Researcher: The target is a type II toxin-antitoxin system RelE/ParE family toxin from Myxococcota: MKRARIRLTVDAARQARDAAAWWIENRPAAPSLFREELAALLNLLRTAPEVGAPHAHRRIKGVRRAPLPTSRYLVYYMYDPSAGEVLVLAVWSALRGRPPRLSLK

The starting nanobody, numbered sequentially along its chain, is: QLQLVESGGGLVQAGGSLRLSCTASGSATTMGWFRQGPGKEREFVASIFVKGGTTYYVDSVKGRFTISRDNAKNTLYLQMNSLKSEDTAVYYCAAVSDSNSVDFGHWGKGTRVTVSS

Predicted structure:
Amino acid sequence: MKRARIRLTVDAARQARDAAAWWIENRPAAPSLFREELAALLNLLRTAPEVGAPHAHRRIKGVRRAPLPTSRYLVYYMYDPSAGEVLVLAVWSALRGRPPRLSLK
Amino acid sequence: QLQLVESGGGLVQAGGSLRLSCTASGSATTMGWFRQGPGKEREFVASIFVKGGTTYYVDSVKGRFTISRDNAKNTLYLQMNSLKSEDTAVYYCAAVSDSNSVDFGHWGKGTRVTVSS
Repeated sequence: MKRARIRLTVDAARQARDAAAWWIENRPAAPSLFREELAALLNLLRTAPEVGAPHAHRRIKGVRRAPLPTSRYLVYYMYDPSAGEVLVLAVWSALRGRPPRLSLK
Repeated sequence: QLQLVESGGGLVQAGGSLRLSCTASGSATTMGWFRQGPGKEREFVASIFVKGGTTYYVDSVKGRFTISRDNAKNTLYLQMNSLKSEDTAVYYCAAVSDSNSVDFGHWGKGTRVTVSS
């Protein structure tokens, strides 16, 4: 079974680190929950990159969005089948009042 | 050892329905269905997170297939409606164990689904 390579933008990597740190500090009963859910979704995207819902974005075509089960974060990403790559654009709390700004860098 | 046993495969006419079951012998964090059609590689169909119940589907089955789980029976289901000839495959139950693994490391032997025109 072929697996796509996962890459995170600088912004997405920072957002993931910040969310993990926030979860540890603010949800001590389940401190690893966010990290575990993110890892599981990213691993699923390696084998099934098209499971996320299409997400319309004004500047970036082909964006998909997938929710994490309990931590209430959304993962925004693109899939390039010719390169075999998933590019994660943002890791963003579903509880925020506005969507993330997306960048390819 | 987490063991997975599928059932419910068979021959069905296009447009028909079939329900697959998978009984697990132990704890899993995620369970899912994969399939392998004739001459094709194994592909993802659907998954469910045991905690929270969030589901994921491959695009080709969204709206037609429903994954679900009976926690008391430790049994995973796949309800397949509006079946098409391209759904013909061996369907595999798969699971991620209750450890820190994120990979589907446990697999059933598969159940064959044939959709005739």

Modeller: All structures and outcomes here are computed predictions, untested by experiment.

Researcher: In the first trial, does changing the binder's Phe49 to Gly and Phe104 to Met help or hurt?

Modeller: It is predicted to hurt, so the start remains the working design. Both aromatic rings go, but neither design has a reliable placement on the target, so contacts cannot explain the result.

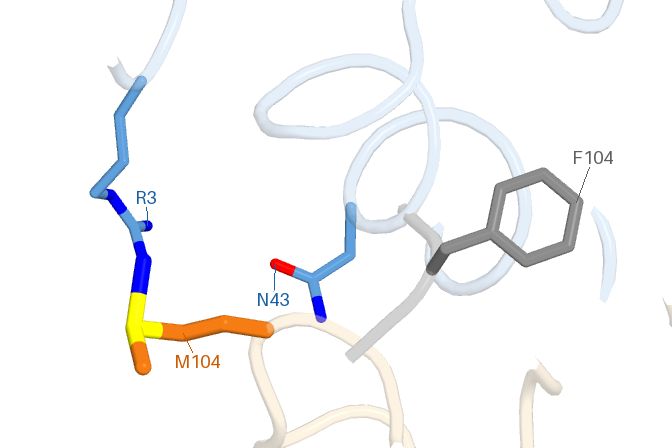
Phe104 to Met near target Arg3 and Asn43, with the old side chain gray, the new one orange and target residues blue. The close-ups each come from a single predicted structure, whose polar contacts are dashed; the text counts only contacts that most of the models share.

Researcher: Would Val102 to Ser with Phe104 to Trp be expected to raise or lower binding?

Modeller: Raise it, most likely, and this becomes the working design. The binder now has a well-defined pose, with Trp104 resting against target Thr47 and hydrogen bonding to it. Tryptophan offers a broad ring and an NH donor that phenylalanine lacks. Ser102 makes no consistent contact, though this trial cannot separate the mutations.

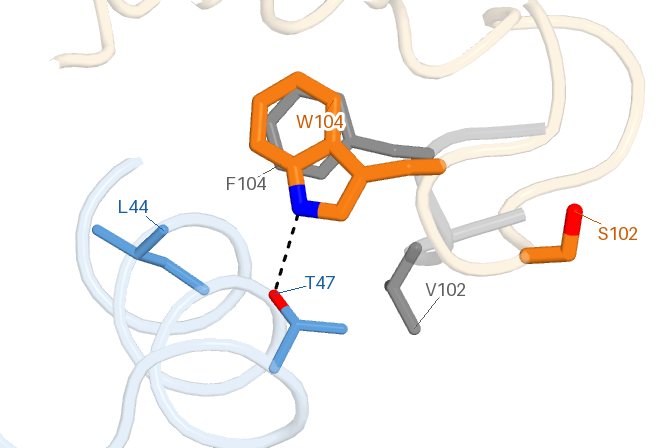
Val102 to Ser and Phe104 to Trp, with target Leu44 and Thr47.

Researcher: Can a variant with Phe49 to Tyr and Tyr56 to Ile out-bind the working design?

Modeller: No, it is predicted to fall far short. Phe49 lay against target Ala40 and Leu41, while Tyr56 met Leu41 and Leu44 and hydrogen bonded to the Pro67 backbone. The variant has no dependable pose. A hydroxyl added in a nonpolar spot, the lost ring at 56, or both could be responsible.

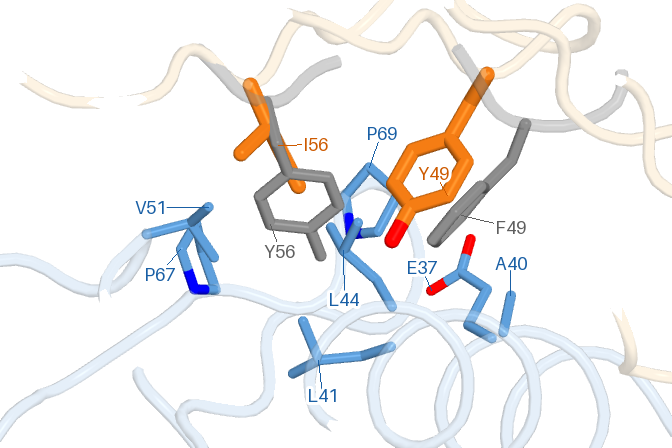
Phe49 to Tyr and Tyr56 to Ile, with target Ala40, Leu41, Leu44 and Pro67.

Researcher: Good or bad for binding: Ser47 to Lys with Phe49 to Ile?

Modeller: Very bad, by prediction, and neither is kept. Ser47 only grazed target Leu44, and Phe49 covered Ala40 and Leu41; now the binder's placement is uncertain. A long, charged lysine may suit that hydrophobic surface poorly, and branched isoleucine may not substitute for a flat ring.

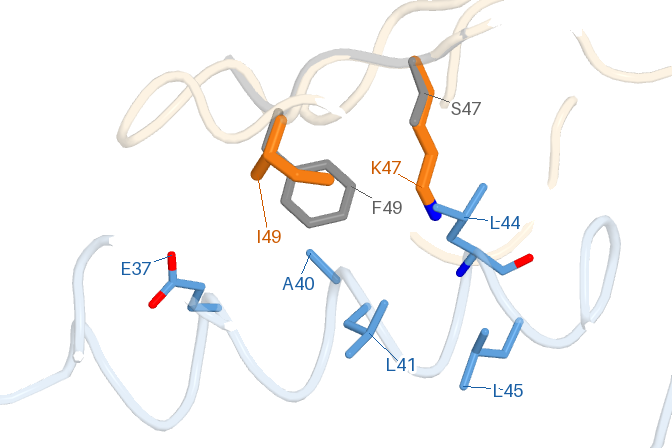
Ser47 to Lys and Phe49 to Ile, with target Ala40, Leu41 and Leu44.

Researcher: Does Thr29 to His with Asp98 to Tyr help or hurt?

Modeller: It helps in the prediction, and both carry forward. Thr29 had no stable contact, whereas His29 brushes target Glu36, Glu37 and Ala40. Position 98 has no regular partner either way. Binder Phe49 gains target Pro69, but Lys51 loses its salt bridge to target Glu36 and Asp103 stops packing against target Arg3. These mixed changes don't clearly explain the gain.

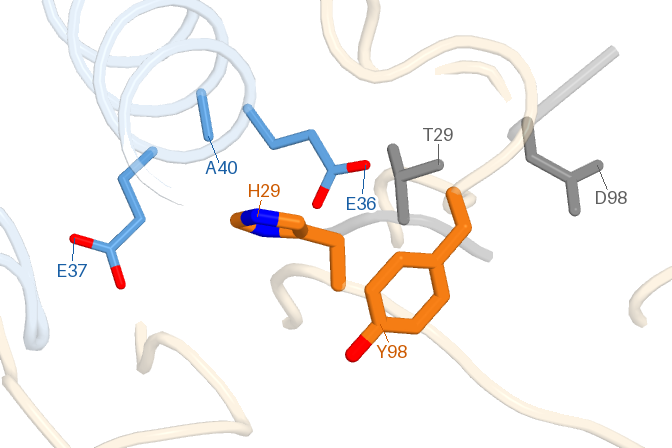
Thr29 to His and Asp98 to Tyr, with target Glu36, Glu37 and Ala40.

Researcher: Would Ser47 to Arg with Asp103 to Ser raise or lower binding?

Modeller: Lower it sharply, the prediction says, so both are dropped. Ser47 sat at the edge of target Leu44, and Asp103 formed a salt bridge with target Arg3. No clear pose remains. As with lysine, a large cation at 47 may fit badly, but removing the charge pair could also matter.

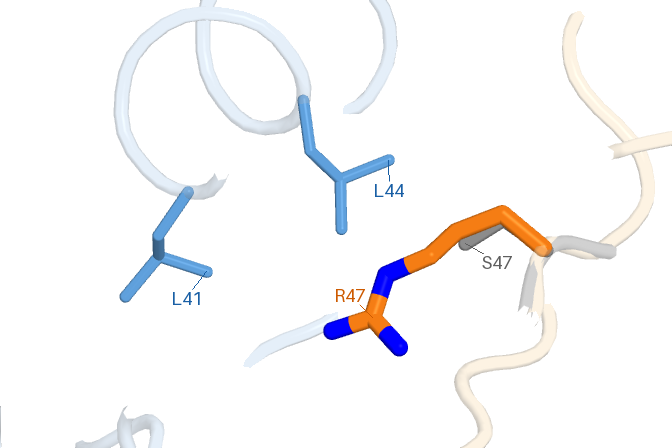
Ser47 to Arg, with target Leu41 and Leu44.

Researcher: Can Trp104 to Phe alone out-bind the working design?

Modeller: No, its predicted binding is far weaker, so Trp104 stays. Phenylalanine leans on target Leu44, giving up both the packing and the hydrogen bond at Thr47, and binder Phe49 loses target Leu41. This isolates position 104 and suggests that the indole's size and NH help seat the binder.

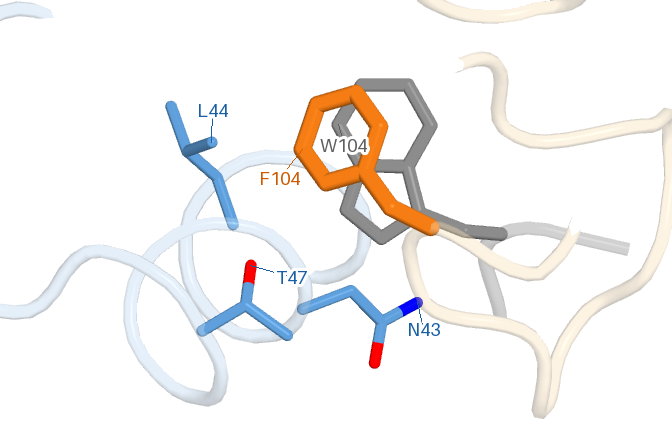
Trp104 to Phe, with target Asn43, Leu44 and Thr47.

Researcher: Good or bad: Lys51 to Thr with Val96 to Leu?

Modeller: Bad for modelled binding, and the working design stands. Either residue at 51 skims target Pro69 and Thr70. Leu96 keeps valine's light touch on target Asn43 and adds one on Ala40. Such small differences leave the decline unexplained.

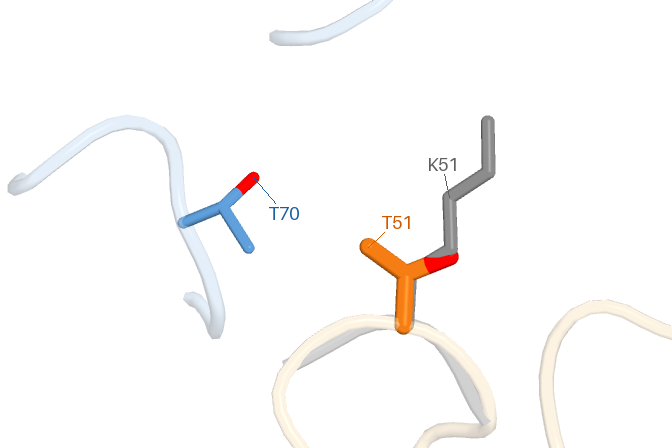
Lys51 to Thr, with target Thr70.

Researcher: Does Thr54 to Met help or hurt?

Modeller: It is predicted to help, and Met54 joins the working design. Threonine just reached target Pro67 and Pro69, while methionine settles against Pro67, Leu68 and Pro69. Its longer, flexible side chain plausibly follows this nonpolar stretch better.

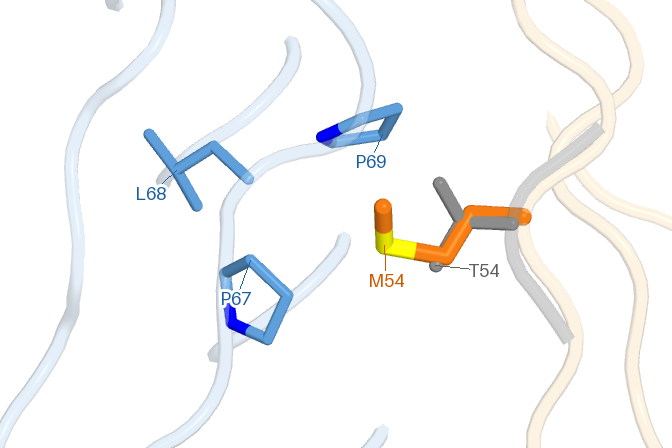
Thr54 to Met, with target Pro67, Leu68 and Pro69.

Researcher: Should we expect Tyr56 to His with Asp103 to Gln to raise or lower binding?

Modeller: Raise it, as modelled, and both are kept. The smaller His56 retains target Leu44 and Val51 but gives up Leu41, Ala66 and the hydrogen bond to the Pro67 backbone. Gln103 trades the salt bridge with target Arg3 for a faint contact with Asn43, and binder Phe44 leaves target Val51. The contacts mostly shrink, so they don't account for the improvement, and neither mutation can take sole credit.

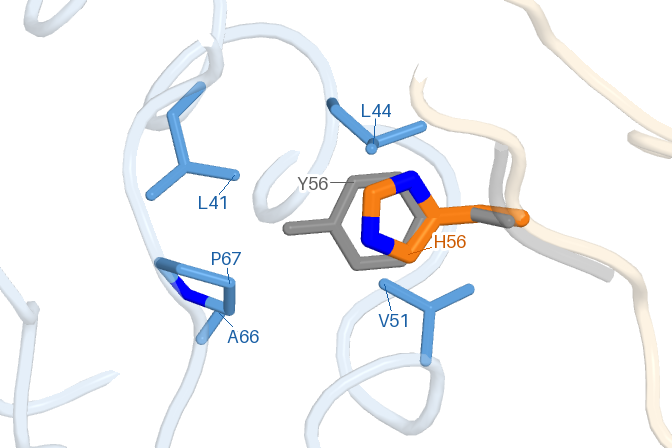
Tyr56 to His, with target Leu41, Leu44, Val51, Ala66 and Pro67.

Researcher: Can Ser102 to Gln out-bind that design?

Modeller: No, it falls short in the prediction, and Ser102 stays. Serine lightly met target Arg3, Ala39, Asn43 and Arg46; Gln102 instead hydrogen bonds to Arg3 through its own backbone. Binder Phe44 regains target Val51, but Glu41 loses its hydrogen bond to the target's Lys2 backbone. A small residue may be easier to accommodate here.

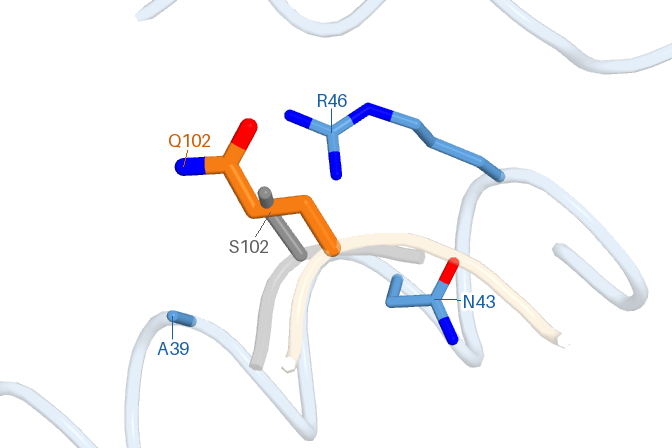
Ser102 to Gln, with target Ala39, Asn43 and Arg46.

Researcher: Good or bad for binding: Phe49 to His with His56 to Tyr?

Modeller: Very bad, as computed, so neither is adopted. Phe49 spanned target Ala40, Leu41, Leu44 and Pro69, while the more polar His49 holds only Pro69. Tyr56 keeps target Leu44, swaps Val51 for Leu41 and recovers the Pro67 backbone bond. Binder Phe44 again gains target Val51, and Glu41 loses target Lys2. Lost hydrophobic coverage at 49 is a likely cause, though it isn't isolated.

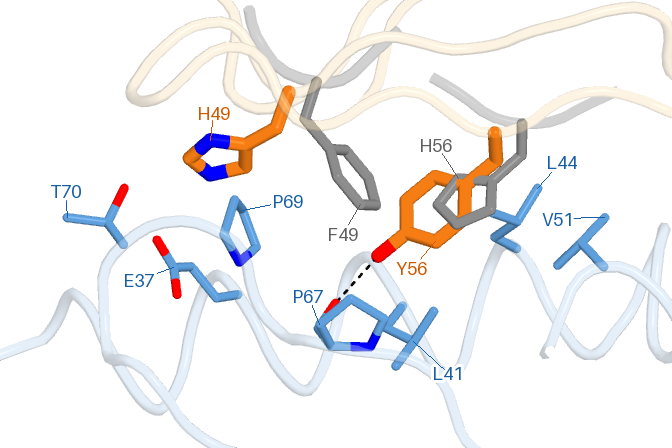
Phe49 to His and His56 to Tyr, with target Leu41, Leu44, Val51, Pro67 and Pro69.

Researcher: Does returning Met54 to Thr help or hurt?

Modeller: Neither: predicted binding is about the same, and Met54 stays. Threonine loses the packing on target Pro67 and Pro69, but binder Phe44 picks up target Val51 and Ser101 hydrogen bonds to the target's Glu36 backbone. These may compensate, so methionine's earlier advantage seems to depend on the surrounding sequence.

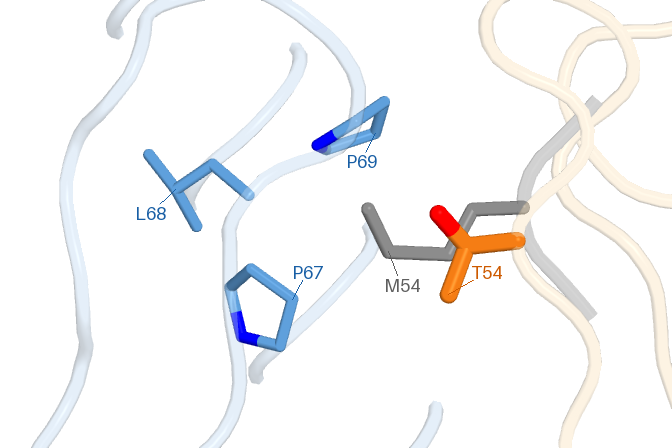
Met54 to Thr, with target Pro67, Leu68 and Pro69.

Researcher: Would His56 to Arg with Ser102 to Glu raise or lower binding?

Modeller: It is expected to lower it greatly, leaving the working design unchanged. Arg56 keeps target Leu44 and Val51 and even adds a hydrogen bond to the Pro67 backbone. Glu102 still grazes target Asn43 and Arg46, but no longer Arg3 or Ala39. The contacts hardly explain so large a drop; charge beside nonpolar residues at 56, or extra length at 102, might contribute.

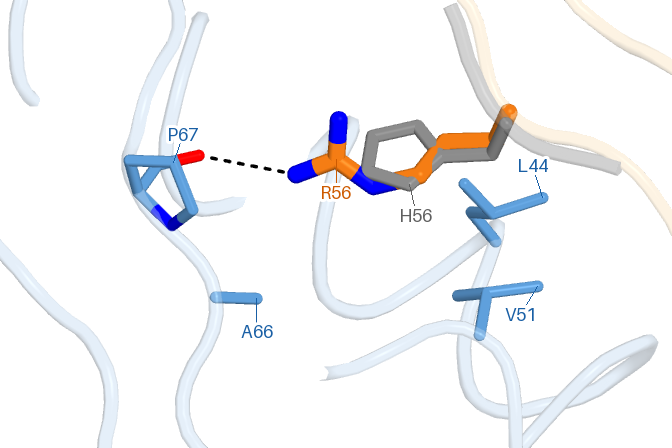
His56 to Arg, with target Leu44, Val51, Ala66 and Pro67.

Researcher: Can Gly52 to Tyr with Val96 to Trp out-bind the working design?

Modeller: No, it is predicted to trail far behind and is set aside. Gly52 just reached target Thr70, as Val96 did target Asn43, and the variant cannot be placed reliably. Large rings replacing these small residues may crowd the interface.

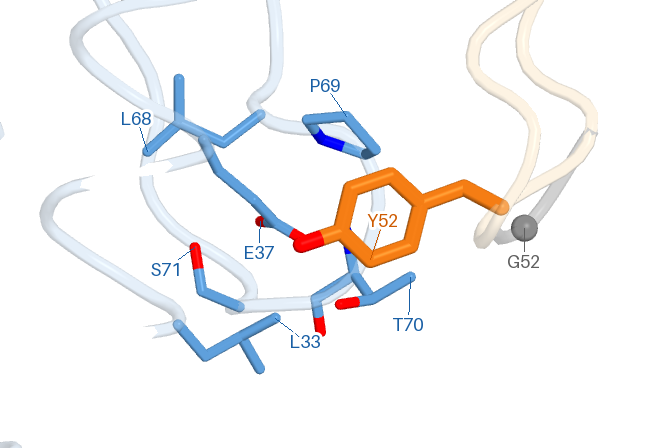
Gly52 to Tyr, with target Leu33, Glu37, Pro69 and Thr70.

Researcher: Good or bad: Phe49 to Trp with Lys51 to Trp?

Modeller: Very bad for predicted binding, and neither carries forward. Phe49 fitted against target Ala40, Leu41, Leu44 and Pro69, with Lys51 skirting Leu33, Pro69 and Thr70. With both tryptophans, the pose becomes uncertain. Excess bulk at either position is a plausible reason.

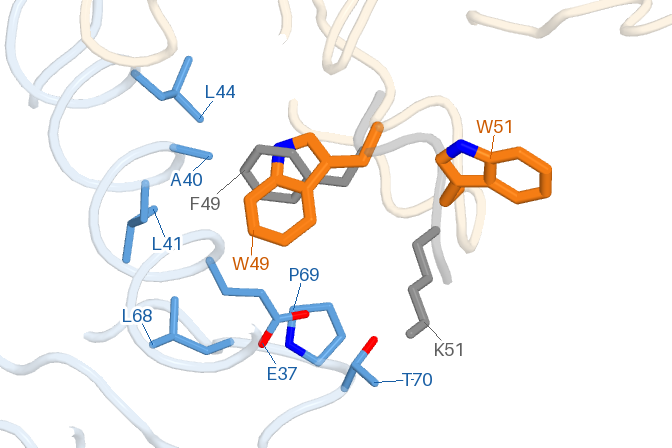
Phe49 to Trp and Lys51 to Trp, with target Ala40, Leu41, Leu44, Pro69 and Thr70.

Researcher: Which design comes out best?

Modeller: The one carrying Thr29 to His, Thr54 to Met, Tyr56 to His, Asp98 to Tyr, Val102 to Ser, Asp103 to Gln and Phe104 to Trp. It ranks far above the start, with a confidently predicted interface: QLQLVESGGGLVQAGGSLRLSCTASGSAHTMGWFRQGPGKEREFVASIFVKGGMTHYVDSVKGRFTISRDNAKNTLYLQMNSLKSEDTAVYYCAAVSYSNSSQWGHWGKGTRVTVSS

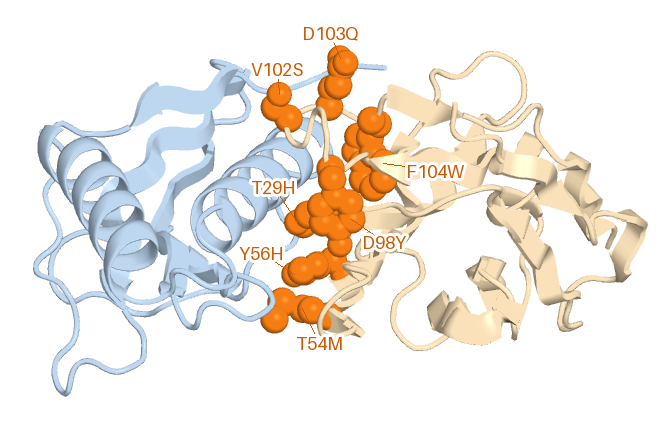
The final complex, with the target pale blue, the binder pale orange and side chains that differ from the start as orange spheres.

Researcher: What does this target want from a binder?

Modeller: The predictions favor covering the target's helical face at Ala40, Leu41, Leu44 and Thr47, along with Pro67 and Pro69. The clearest preference is tryptophan at binder position 104, packing and hydrogen bonding at target Thr47. Phe49 spans the hydrophobic center, and every replacement fares worse, though always alongside another mutation. His56, paired with Gln103, suits the target's Leu44 and Val51, while Met54 covers the prolines with a benefit that depends on context.

Around these, binder His29 meets target Ala40, Phe34 meets Met1 and Thr47, Phe44 meets Leu44 and Ala48, Ser101 meets Glu36, Trp107 meets Met1, and Glu41 bonds to the Lys2 backbone.

The predictions also favor serine at binder position 102 over longer polar residues. On the weaker evidence of paired mutations, they disfavor long cations at 47 and 56 and bulky rings at 51, 52 and 96. An added hydrogen bond is no guarantee of better predicted binding.